Designing a minibinder against a bacterial HepT-like domain-containing protein

The starting design, an 88-residue helical minibinder, lays its first helix along the helices of a bacterial HepT-like domain-containing protein. All structures and binding outcomes here are computed, and none comes from an experiment.

Target: MRVLGSILHDFYTCIENIFRKIAINIDDELPSDPTWHSILLNRMSLNIANIRKNVINEDLKEILYDYLRFRHIFRNVYGFKLNWDKMGHLVKSIESTHKTTNKQITEFLEFLEKMQ

Starting design: NKYDEIESAFLYMPANFYLNLIKASGDESFVDKLLESITDKQAEKAIKIVEEIVEKYDDDDLSEKVKRLIKKLLKKLGKKAKKYLASQ

This is the structural model for those sequences.
């Protein structure tokens, strides 16, 4: 369970690093609020007028929010007992989530390249 | 270039995640499933990153798993692997 928890943690963290680069380089703002992880994720699903279209759609945002919520608990709750009931849906969905995230970010980057 | 910074993070993602997955679990078959979803550019970048660090491992078992990751990435590239190797 610890190994699976670490895998889920790293999966979201890798995706979040891409979102951080978008926020810094396009939005010209990285949230500084203690809830910045959630603000960043939500922002990636928004069309921001005169700045950029959404990076991900709402369905993908909701899926990724489950991974973010798990990562928060995994990092911050000392003695949190990991079990399949809490992690199983995330483990089962990681392949399809990876595929969907890669596709949507690819489409976003292709759009940006055309606008250069 | 703002695009370059974002693209670099996107291209780096598979190497970072897959190396961590192998180091934590040793489960190479799970990586096989994930490789179907990455782009050719991501595969090419991952090969460069992994090749740069494989020599730094002093664990022979881990080193061999990482070398197999390189072979899987080359297989993902298919015919483009010859073009990539020729450019090295």
């Amino acid at each position: 369970m610890r190994v699976l928890g670490s895998i889920l943690h790293d999966f979201y963290t890798c995706i979040e690093n891409i979102f951080r680069k978008i926020a810094i380089n396009i939005d010209d703002e990285l949230p500084s609020d203690p809830t910045w992880h959630s603000i960043l994720l939500n922002r990636m699903s928004l069309n921001i007028a005169n700045i950029r279209k959404n990076v991900i759609n709402e369905d993908l945002k909701e899926i990724l929010y489950d991974y973010l919520r798990f990562r928060h608990i995994f990092r911050n709750v000392y003695g949190f007992k990991l079990n399949w009931d809490k992690m199983g849906h995330l483990v089962k969905s990681i392949e399809s989530t990876h595929k969907t995230t890669n596709k949507q970010i690819t489409e976003f980057l292709e759009f940006l390249e055309k606008m250069q | 270039n703002k695009y370059d910074e974002i693209e670099s993070a996107f291209l780096y993602m598979p190497a970072n995640f897959y190396l961590n997955l192998i180091k934590a679990s040793g489960d190479e078959s799970f990586v096989d499933k994930l490789l179907e979803s990455i782009t050719d550019k991501q595969a090419e970048k991952a090969i460069k990153i992994v090749e740069e660090i494989v020599e730094k491992y002093d664990d022979d078992d881990l080193s061999e798993k990482v070398k197999r990751l390189i072979k899987k990435l080359l297989k993902k590239l298919g015919k483009k692997a010859k073009k990539y190797l020729a450019s090295q």

Along that helix, binder Tyr3, Ile6, Phe10, Met13 and Phe17 meet a largely nonpolar strip running from target Leu112 and Leu109 past Ile18 to Phe11 and Ile7. The second helix rests near target Glu95 and His98. Each round makes replacements in the incumbent, the best binder design so far, and is judged against it.

Round 1. Binder Tyr3 rests on target Leu112 and Gln116, while Pro14 has no steady contact. What do Tyr3Phe and Pro14Thr do? Prediction: The result is a better predicted binder and becomes the incumbent. Phe3 lies against target Leu112 and Glu113, and Thr14 grazes His98 and Asn102. Shedding a hydroxyl may suit the leucine surface, and removing proline may steady the helix, but the two effects cannot be separated.

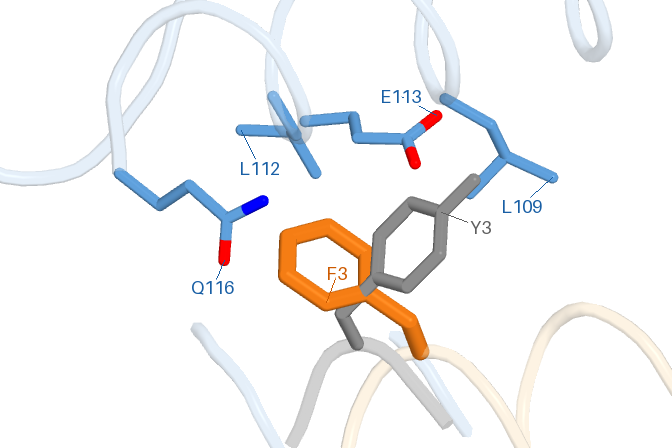
Tyr3Phe beside target Leu109, Leu112, Glu113 and Gln116, with the old side chain gray, the new one orange and target residues blue. Throughout, dashed lines are the polar contacts of just the one model drawn; the discussion ignores those that don't recur across predictions.

Round 2. Binder Phe17 touches target Phe11, Ile94, Glu95 and His98, and Asn20 hydrogen-bonds to target Asp10. How do Phe17Thr and Asn20His fare? Prediction: They give a much poorer predicted binder. Thr17 reaches only target Phe11, while His20 touches Ser6, Ile7 and Asp10 without the hydrogen bond. Either loss could contribute.

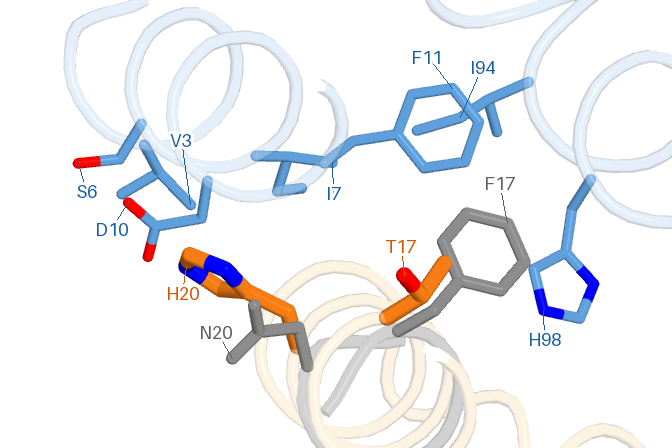
Phe17Thr and Asn20His near target Ile7, Asp10, Phe11 and His98.

Round 3. Binder Phe3 sits on target Leu112 and Glu113, and Lys33 forms a salt bridge with target Glu95. What follows from Phe3Trp and Lys33His? Prediction: A far poorer predicted binder emerges. Trp3 shifts to target Ile26, Leu112 and Gln116, and His33 offers Glu95 only a hydrogen bond. The bulkier ring or the lost charge pairing may be responsible.

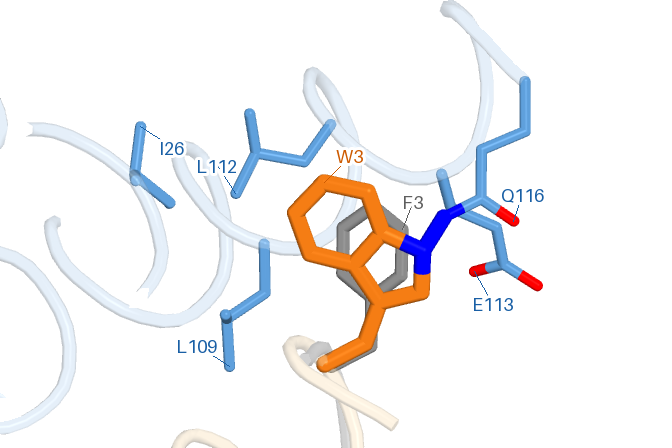
Phe3Trp among target Ile26, Leu112, Glu113 and Gln116.

Round 4. Binder Ile6 nestles among target Lys21, Ile22, Ile26 and Leu109, while Tyr18 leans on target His98. What about Ile6Phe with Tyr18Gln? Prediction: This is a much poorer predicted binder. Phe6 adds target Asn25 and Leu112, but Gln18 hardly reaches His98, and binder Phe10 loses target Ile18. Crowding at position 6 and the missing ring at 18 are both plausible causes.

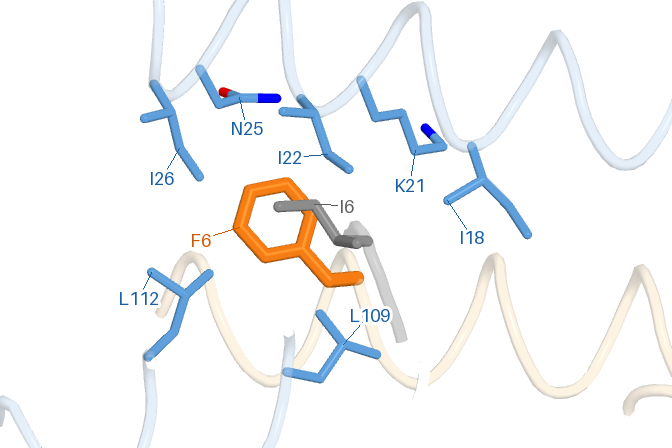
Ile6Phe among target Lys21, Ile22, Ile26 and Leu109.

Round 5. Binder Asn16 touches target Cys14, and Phe17 lies between target Phe11, Ile94, Glu95 and His98. How do Asn16Tyr and Phe17Tyr compare? Prediction: The pair makes a poorer predicted binder. Tyr17 keeps all but Glu95. Tyr16 stays on Cys14 and hydrogen-bonds to target Asp10, while binder Asn20 loses that bond, so the new ring may simply displace a useful partner.

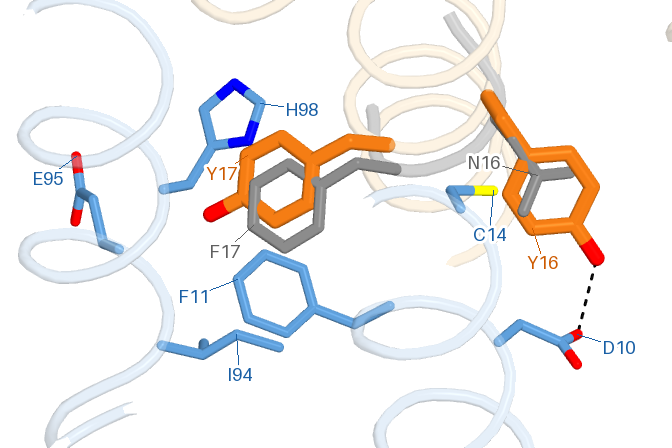
Asn16Tyr and Phe17Tyr near target Asp10, Phe11, Cys14 and His98.

Round 6. Binder Phe3 covers target Leu112 and Glu113, and Ala9 faces target Ile18. What happens with Phe3Leu and Ala9Leu? Prediction: The design is a far poorer predicted binder. Leu3 keeps the same partners, and Leu9 spreads over target Asn17, Ile18 and Lys21. Leucine may be too bulky where the helices approach closely, though the lost ring at position 3 could also matter.

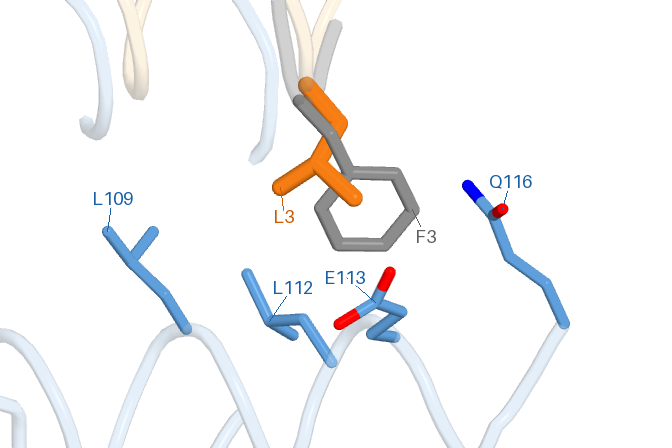
Phe3Leu beside target Leu109, Leu112 and Glu113.

Round 7. Binder Phe10 contacts target Ile18, Asn102 and Ile105, while Phe17 sits by target Phe11, Ile94, Glu95 and His98. Where do Phe10Leu and Phe17Trp lead? Prediction: They lead to a poorer predicted binder. Leu10 retains its partners, but Trp17 gives up Phe11 and Glu95 for target Ile7, and binder Tyr18 leaves His98. Leucine may fill its site less fully, or tryptophan may fit awkwardly.

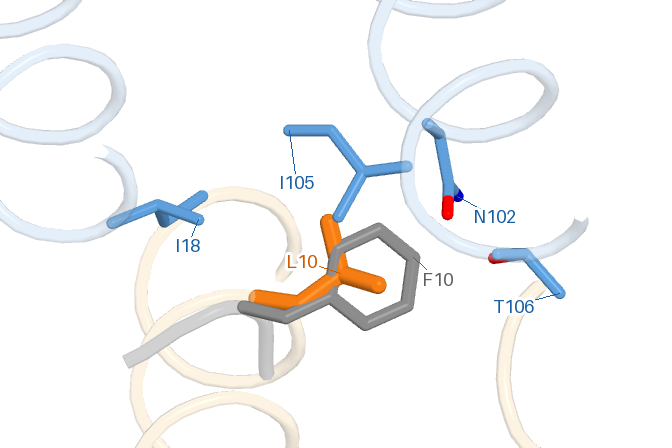
Phe10Leu among target Ile18, Asn102, Ile105 and Thr106.

Round 8. Binder Phe3 lies on target Leu112 and Glu113, whereas Ser63, in a loop, makes no lasting contact. What comes of Phe3Tyr and Ser63Thr? Prediction: A poorer predicted binder results. Tyr3 meets target Ile26, Leu112 and Gln116, and Thr63 stays out of contact. Binder Asn20 trades its bond to target Asp10 for contact with Ile7, but the cause of the decline is unclear.

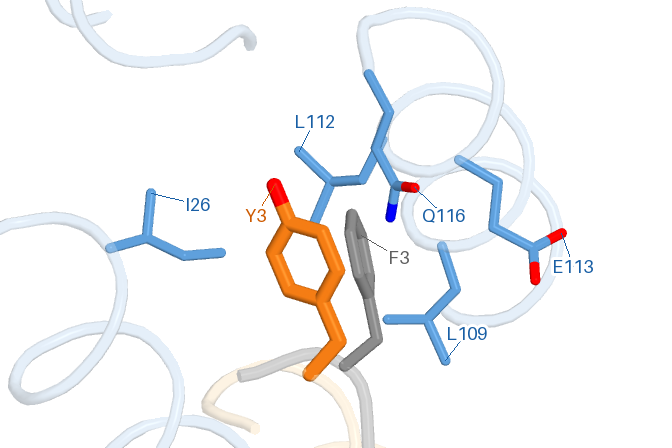
Phe3Tyr near target Ile26, Leu112, Glu113 and Gln116.

Round 9. Binder Phe3 touches target Leu112 and Glu113, and Phe17 touches target Phe11, Ile94, Glu95 and His98. How does Phe3Tyr fare alongside Phe17Ile? Prediction: This combination is a much poorer predicted binder. Tyr3 rests on target Ile26 and Leu112, Ile17 loses Glu95, and binder Asn20 again releases target Asp10. The steeper drop than in round 8 suggests that branched isoleucine substitutes badly for a flat ring.

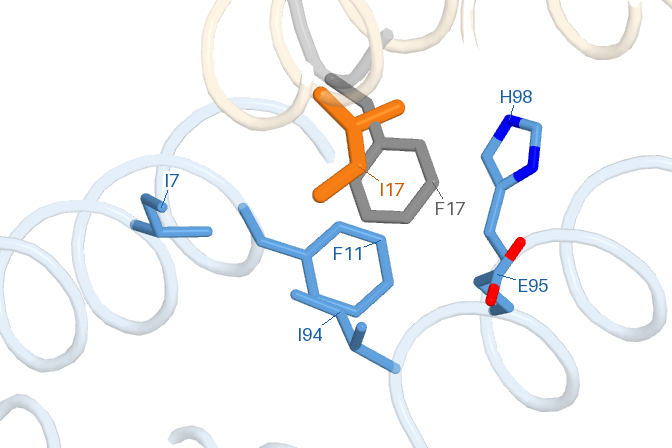
Phe17Ile among target Phe11, Ile94, Glu95 and His98.

Round 10. Binder Tyr12 rests on target Cys14, and Phe17 reaches from target Phe11 across to Ile94, Glu95 and His98. What do Tyr12Phe and Phe17Ser bring? Prediction: They yield a far poorer predicted binder. Phe12 keeps Cys14, but Ser17 only brushes Phe11 and His98, and binder Asn20 loses its bond to target Asp10. Small, polar serine probably leaves a nonpolar patch uncovered.

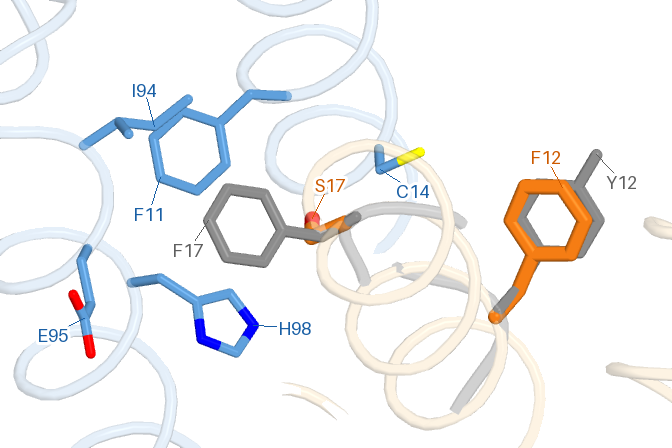
Tyr12Phe and Phe17Ser near target Phe11, Cys14, Ile94 and His98.

Round 11. Binder Phe3 meets target Leu112 and Glu113, and Glu5 hydrogen-bonds to target Asn25. What is the effect of Phe3Tyr with Glu5Arg? Prediction: The variant is a comparable predicted binder, and the incumbent stays. Tyr3 touches target Leu109, Glu113 and Gln116, while Arg5 preserves the bond to Asn25. Either charge seems acceptable at position 5, although the replacements could offset each other.

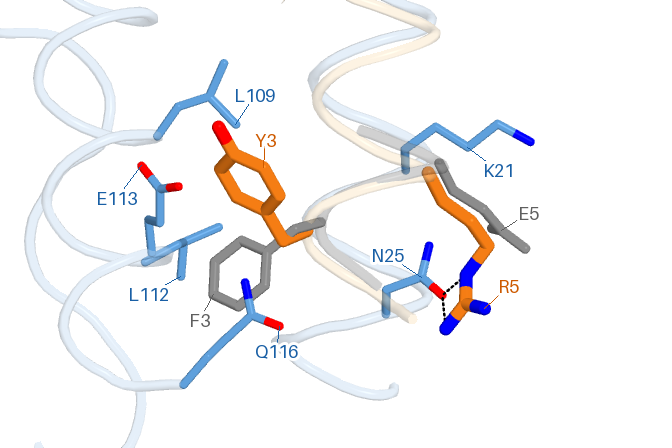
Phe3Tyr and Glu5Arg near target Asn25, Leu109, Glu113 and Gln116.

Round 12. Binder Asn16 lies against target Cys14, and Phe17 against target Phe11, Ile94, Glu95 and His98. What if the replacements are Asn16Gln and Phe17Tyr? Prediction: An about equally good predicted binder leaves the incumbent in place. Gln16 keeps Cys14, and Tyr17 keeps all but Glu95. Since round 5 also had Tyr17, its decline probably came from Tyr16.

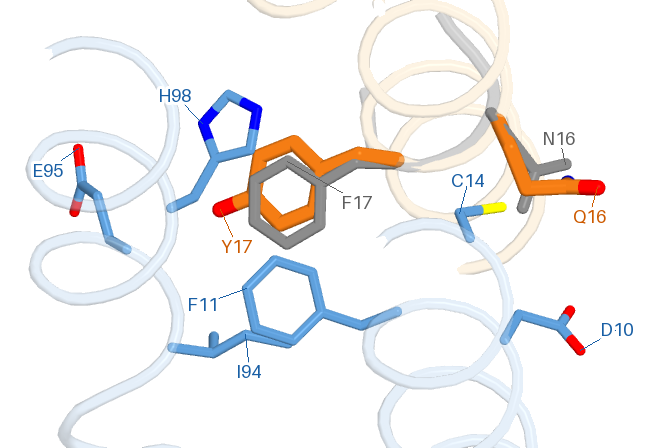
Asn16Gln and Phe17Tyr near target Phe11, Cys14, Ile94 and His98.

Round 13. Binder Glu5 and Asn20 hydrogen-bond to target Asn25 and Asp10, respectively. How does the design respond to Glu5Phe and Asn20Pro? Prediction: It becomes a much poorer predicted binder, with no reliable placement on the target. Neither new side chain can form those bonds, and proline may distort the helix, but no contacts are available to confirm this.

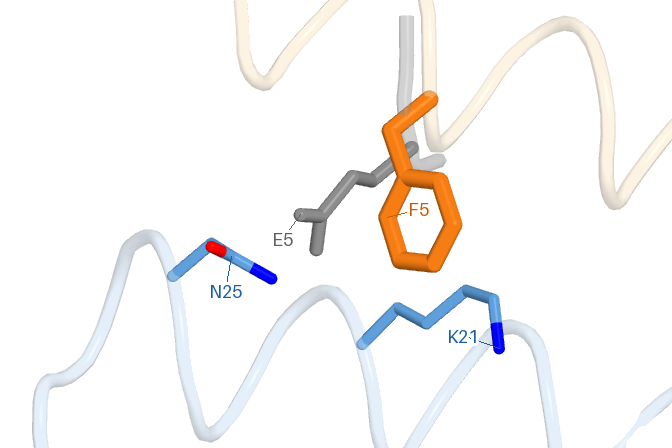
Glu5Phe near target Lys21 and Asn25.

Round 14. Binder Ala9 touches target Ile18, and Phe17 contacts target Phe11, Ile94, Glu95 and His98. What happens when Ala9Leu joins Phe17Trp? Prediction: The outcome is a far poorer predicted binder whose position on the target is uncertain. Each replacement appeared in an earlier decline, and added bulk at both sites may keep the helix from seating.

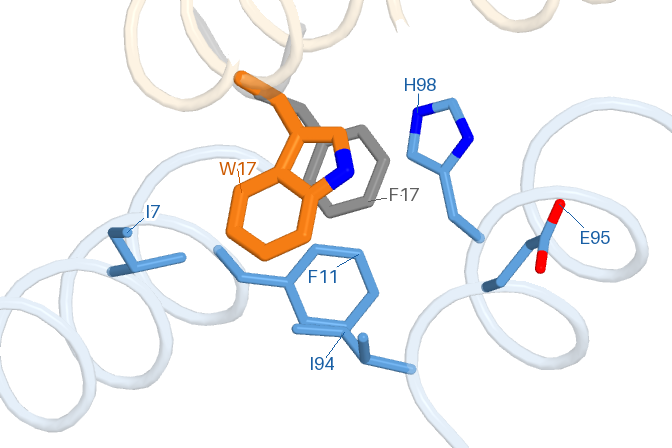
Phe17Trp near target Ile7, Phe11, Ile94 and His98.

Round 15. Binder Ile6 contacts target Lys21, Ile22, Ile26 and Leu109, while Ala24 skims target Val3 and Ile7. How do Ile6Val and Ala24Gly perform? Prediction: Together they make a poorer predicted binder. Val6 no longer reaches Ile26, and Gly24 has no steady contact. Reduced nonpolar coverage may explain this, as may glycine's tendency to loosen helices.

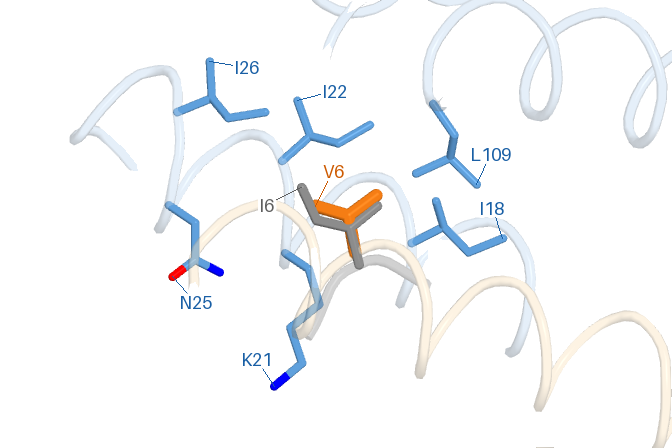
Ile6Val among target Lys21, Ile22, Ile26 and Leu109.

Round 16. Binder Ile6 sits among target Lys21, Ile22, Ile26 and Leu109, and Phe30 just reaches target Glu95. What do Ile6Leu and Phe30Trp change? Prediction: This design is a poorer predicted binder. Trp30 settles against Glu95, but Leu6 misses Ile26, and binder Phe3 loses target Leu112. Shape may matter as much as size at position 6, though Trp30 could share the blame.

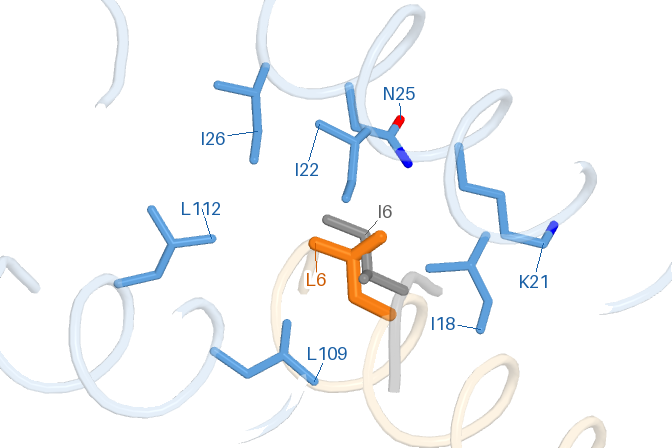
Ile6Leu among target Lys21, Ile22, Ile26 and Leu109.

Round 17. Binder Ala9 rests on target Ile18, and Asn16 on target Cys14. What results from Ala9Gly and Asn16Asp? Prediction: A much poorer predicted binder is the result. Gly9 scarcely touches target Ile18 and Lys21, and binder Phe10 also loses Ile18. Asp16 keeps Cys14 but lies close to target Asp10, so charge repulsion may compound the looser packing.

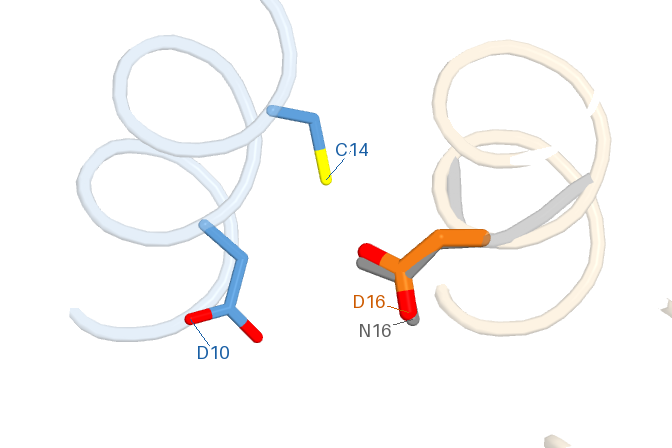
Asn16Asp beside target Asp10 and Cys14.

Round 18. Binder Met13 contacts target Cys14, Ile15, Ile18 and His98, and Tyr18 also touches His98. How do Met13Ala and Tyr18Phe turn out? Prediction: They produce a better predicted binder, which becomes the incumbent. Ala13 keeps Cys14 and Ile18, Phe18 stays on His98, and binder Leu21 and Phe30 gain contact with target Ile7 and Glu95, respectively. Less bulk may let the helix settle more snugly, though neither replacement is tested alone.

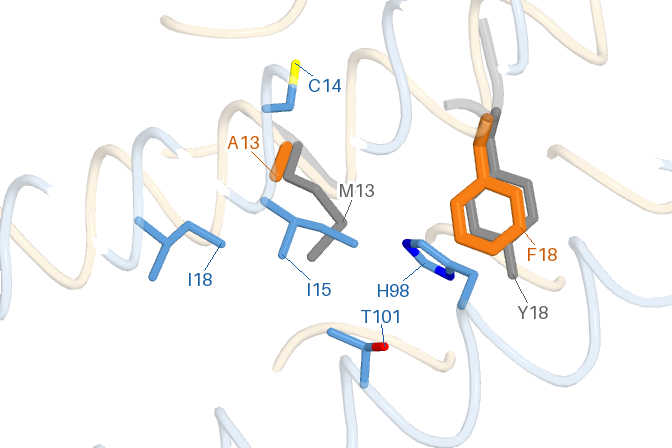
Met13Ala and Tyr18Phe near target Cys14, Ile15, Ile18 and His98.

Round 19. Binder Glu7 grazes target Leu109, and Phe17 now touches target Phe11, Ile94 and His98. What about Glu7Gln with Phe17Thr? Prediction: The pair gives a far poorer predicted binder. Gln7 only brushes target Leu109 and Glu113, Thr17 keeps Phe11 alone, and binder Phe3 and Phe10 lose Leu109. As in round 2, threonine seems too small to span the site.

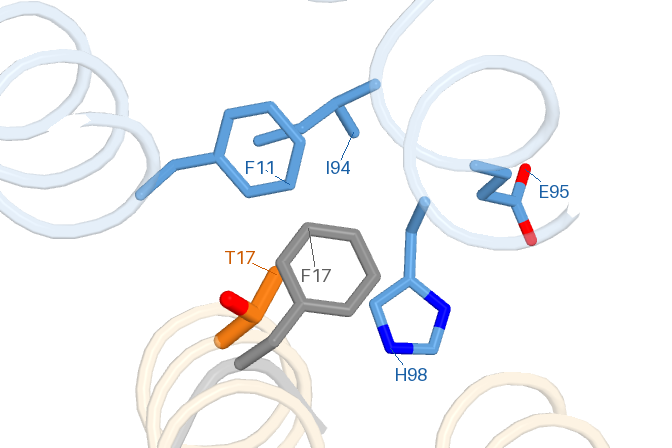
Phe17Thr near target Phe11, Ile94, Glu95 and His98.

The best design comes from round 18 and carries Tyr3Phe, Met13Ala, Pro14Thr and Tyr18Phe. It is a far better predicted binder than the start, with a confidently modelled interface.

Final design: NKFDEIESAFLYATANFFLNLIKASGDESFVDKLLESITDKQAEKAIKIVEEIVEKYDDDDLSEKVKRLIKKLLKKLGKKAKKYLASQ

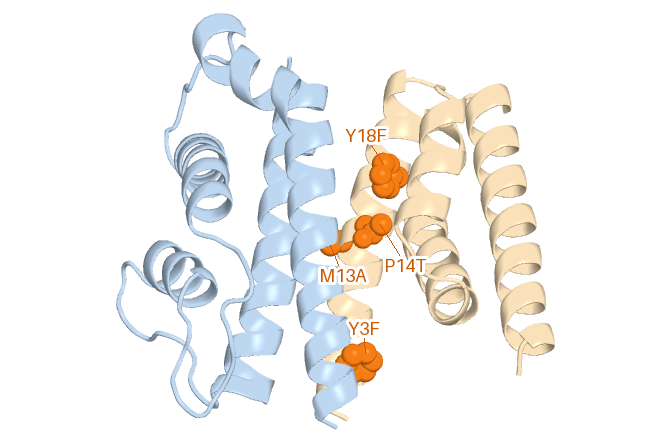
The final complex, with the target pale blue, the binder pale orange and side chains that differ from the start as orange spheres.

For this target, the predictions favor a helix with a closely fitted nonpolar face, although paired replacements leave individual contributions uncertain. Binder Phe17 spans target Phe11, Ile94 and His98, and only tyrosine appears a tolerable substitute. Phe3 covers target Leu109 and Leu112, branched Ile6 reaches Ile22 and Ile26, Phe10 meets Ile18 and Ile105, and Phe18 rests on His98. Small alanines suit binder positions 9 and 13, facing target Ile18.

Polar partners border this face in the favored model. Binder Glu5 hydrogen-bonds to target Asn25, Thr14 to Asn102 and Asn20 to Asp10, while binder Lys33 and Lys41 form salt bridges with target Glu95 and Glu113. Binder position 16 seems to prefer a modest, neutral amide.

The predictions disfavor nonaromatic residues at binder position 17, tryptophan at 3 or 17, leucine at 9, a negative charge beside target Asp10, and glycine or proline within the contact helix. They reward fit, so a larger side chain that touches more of the target is not necessarily an improvement.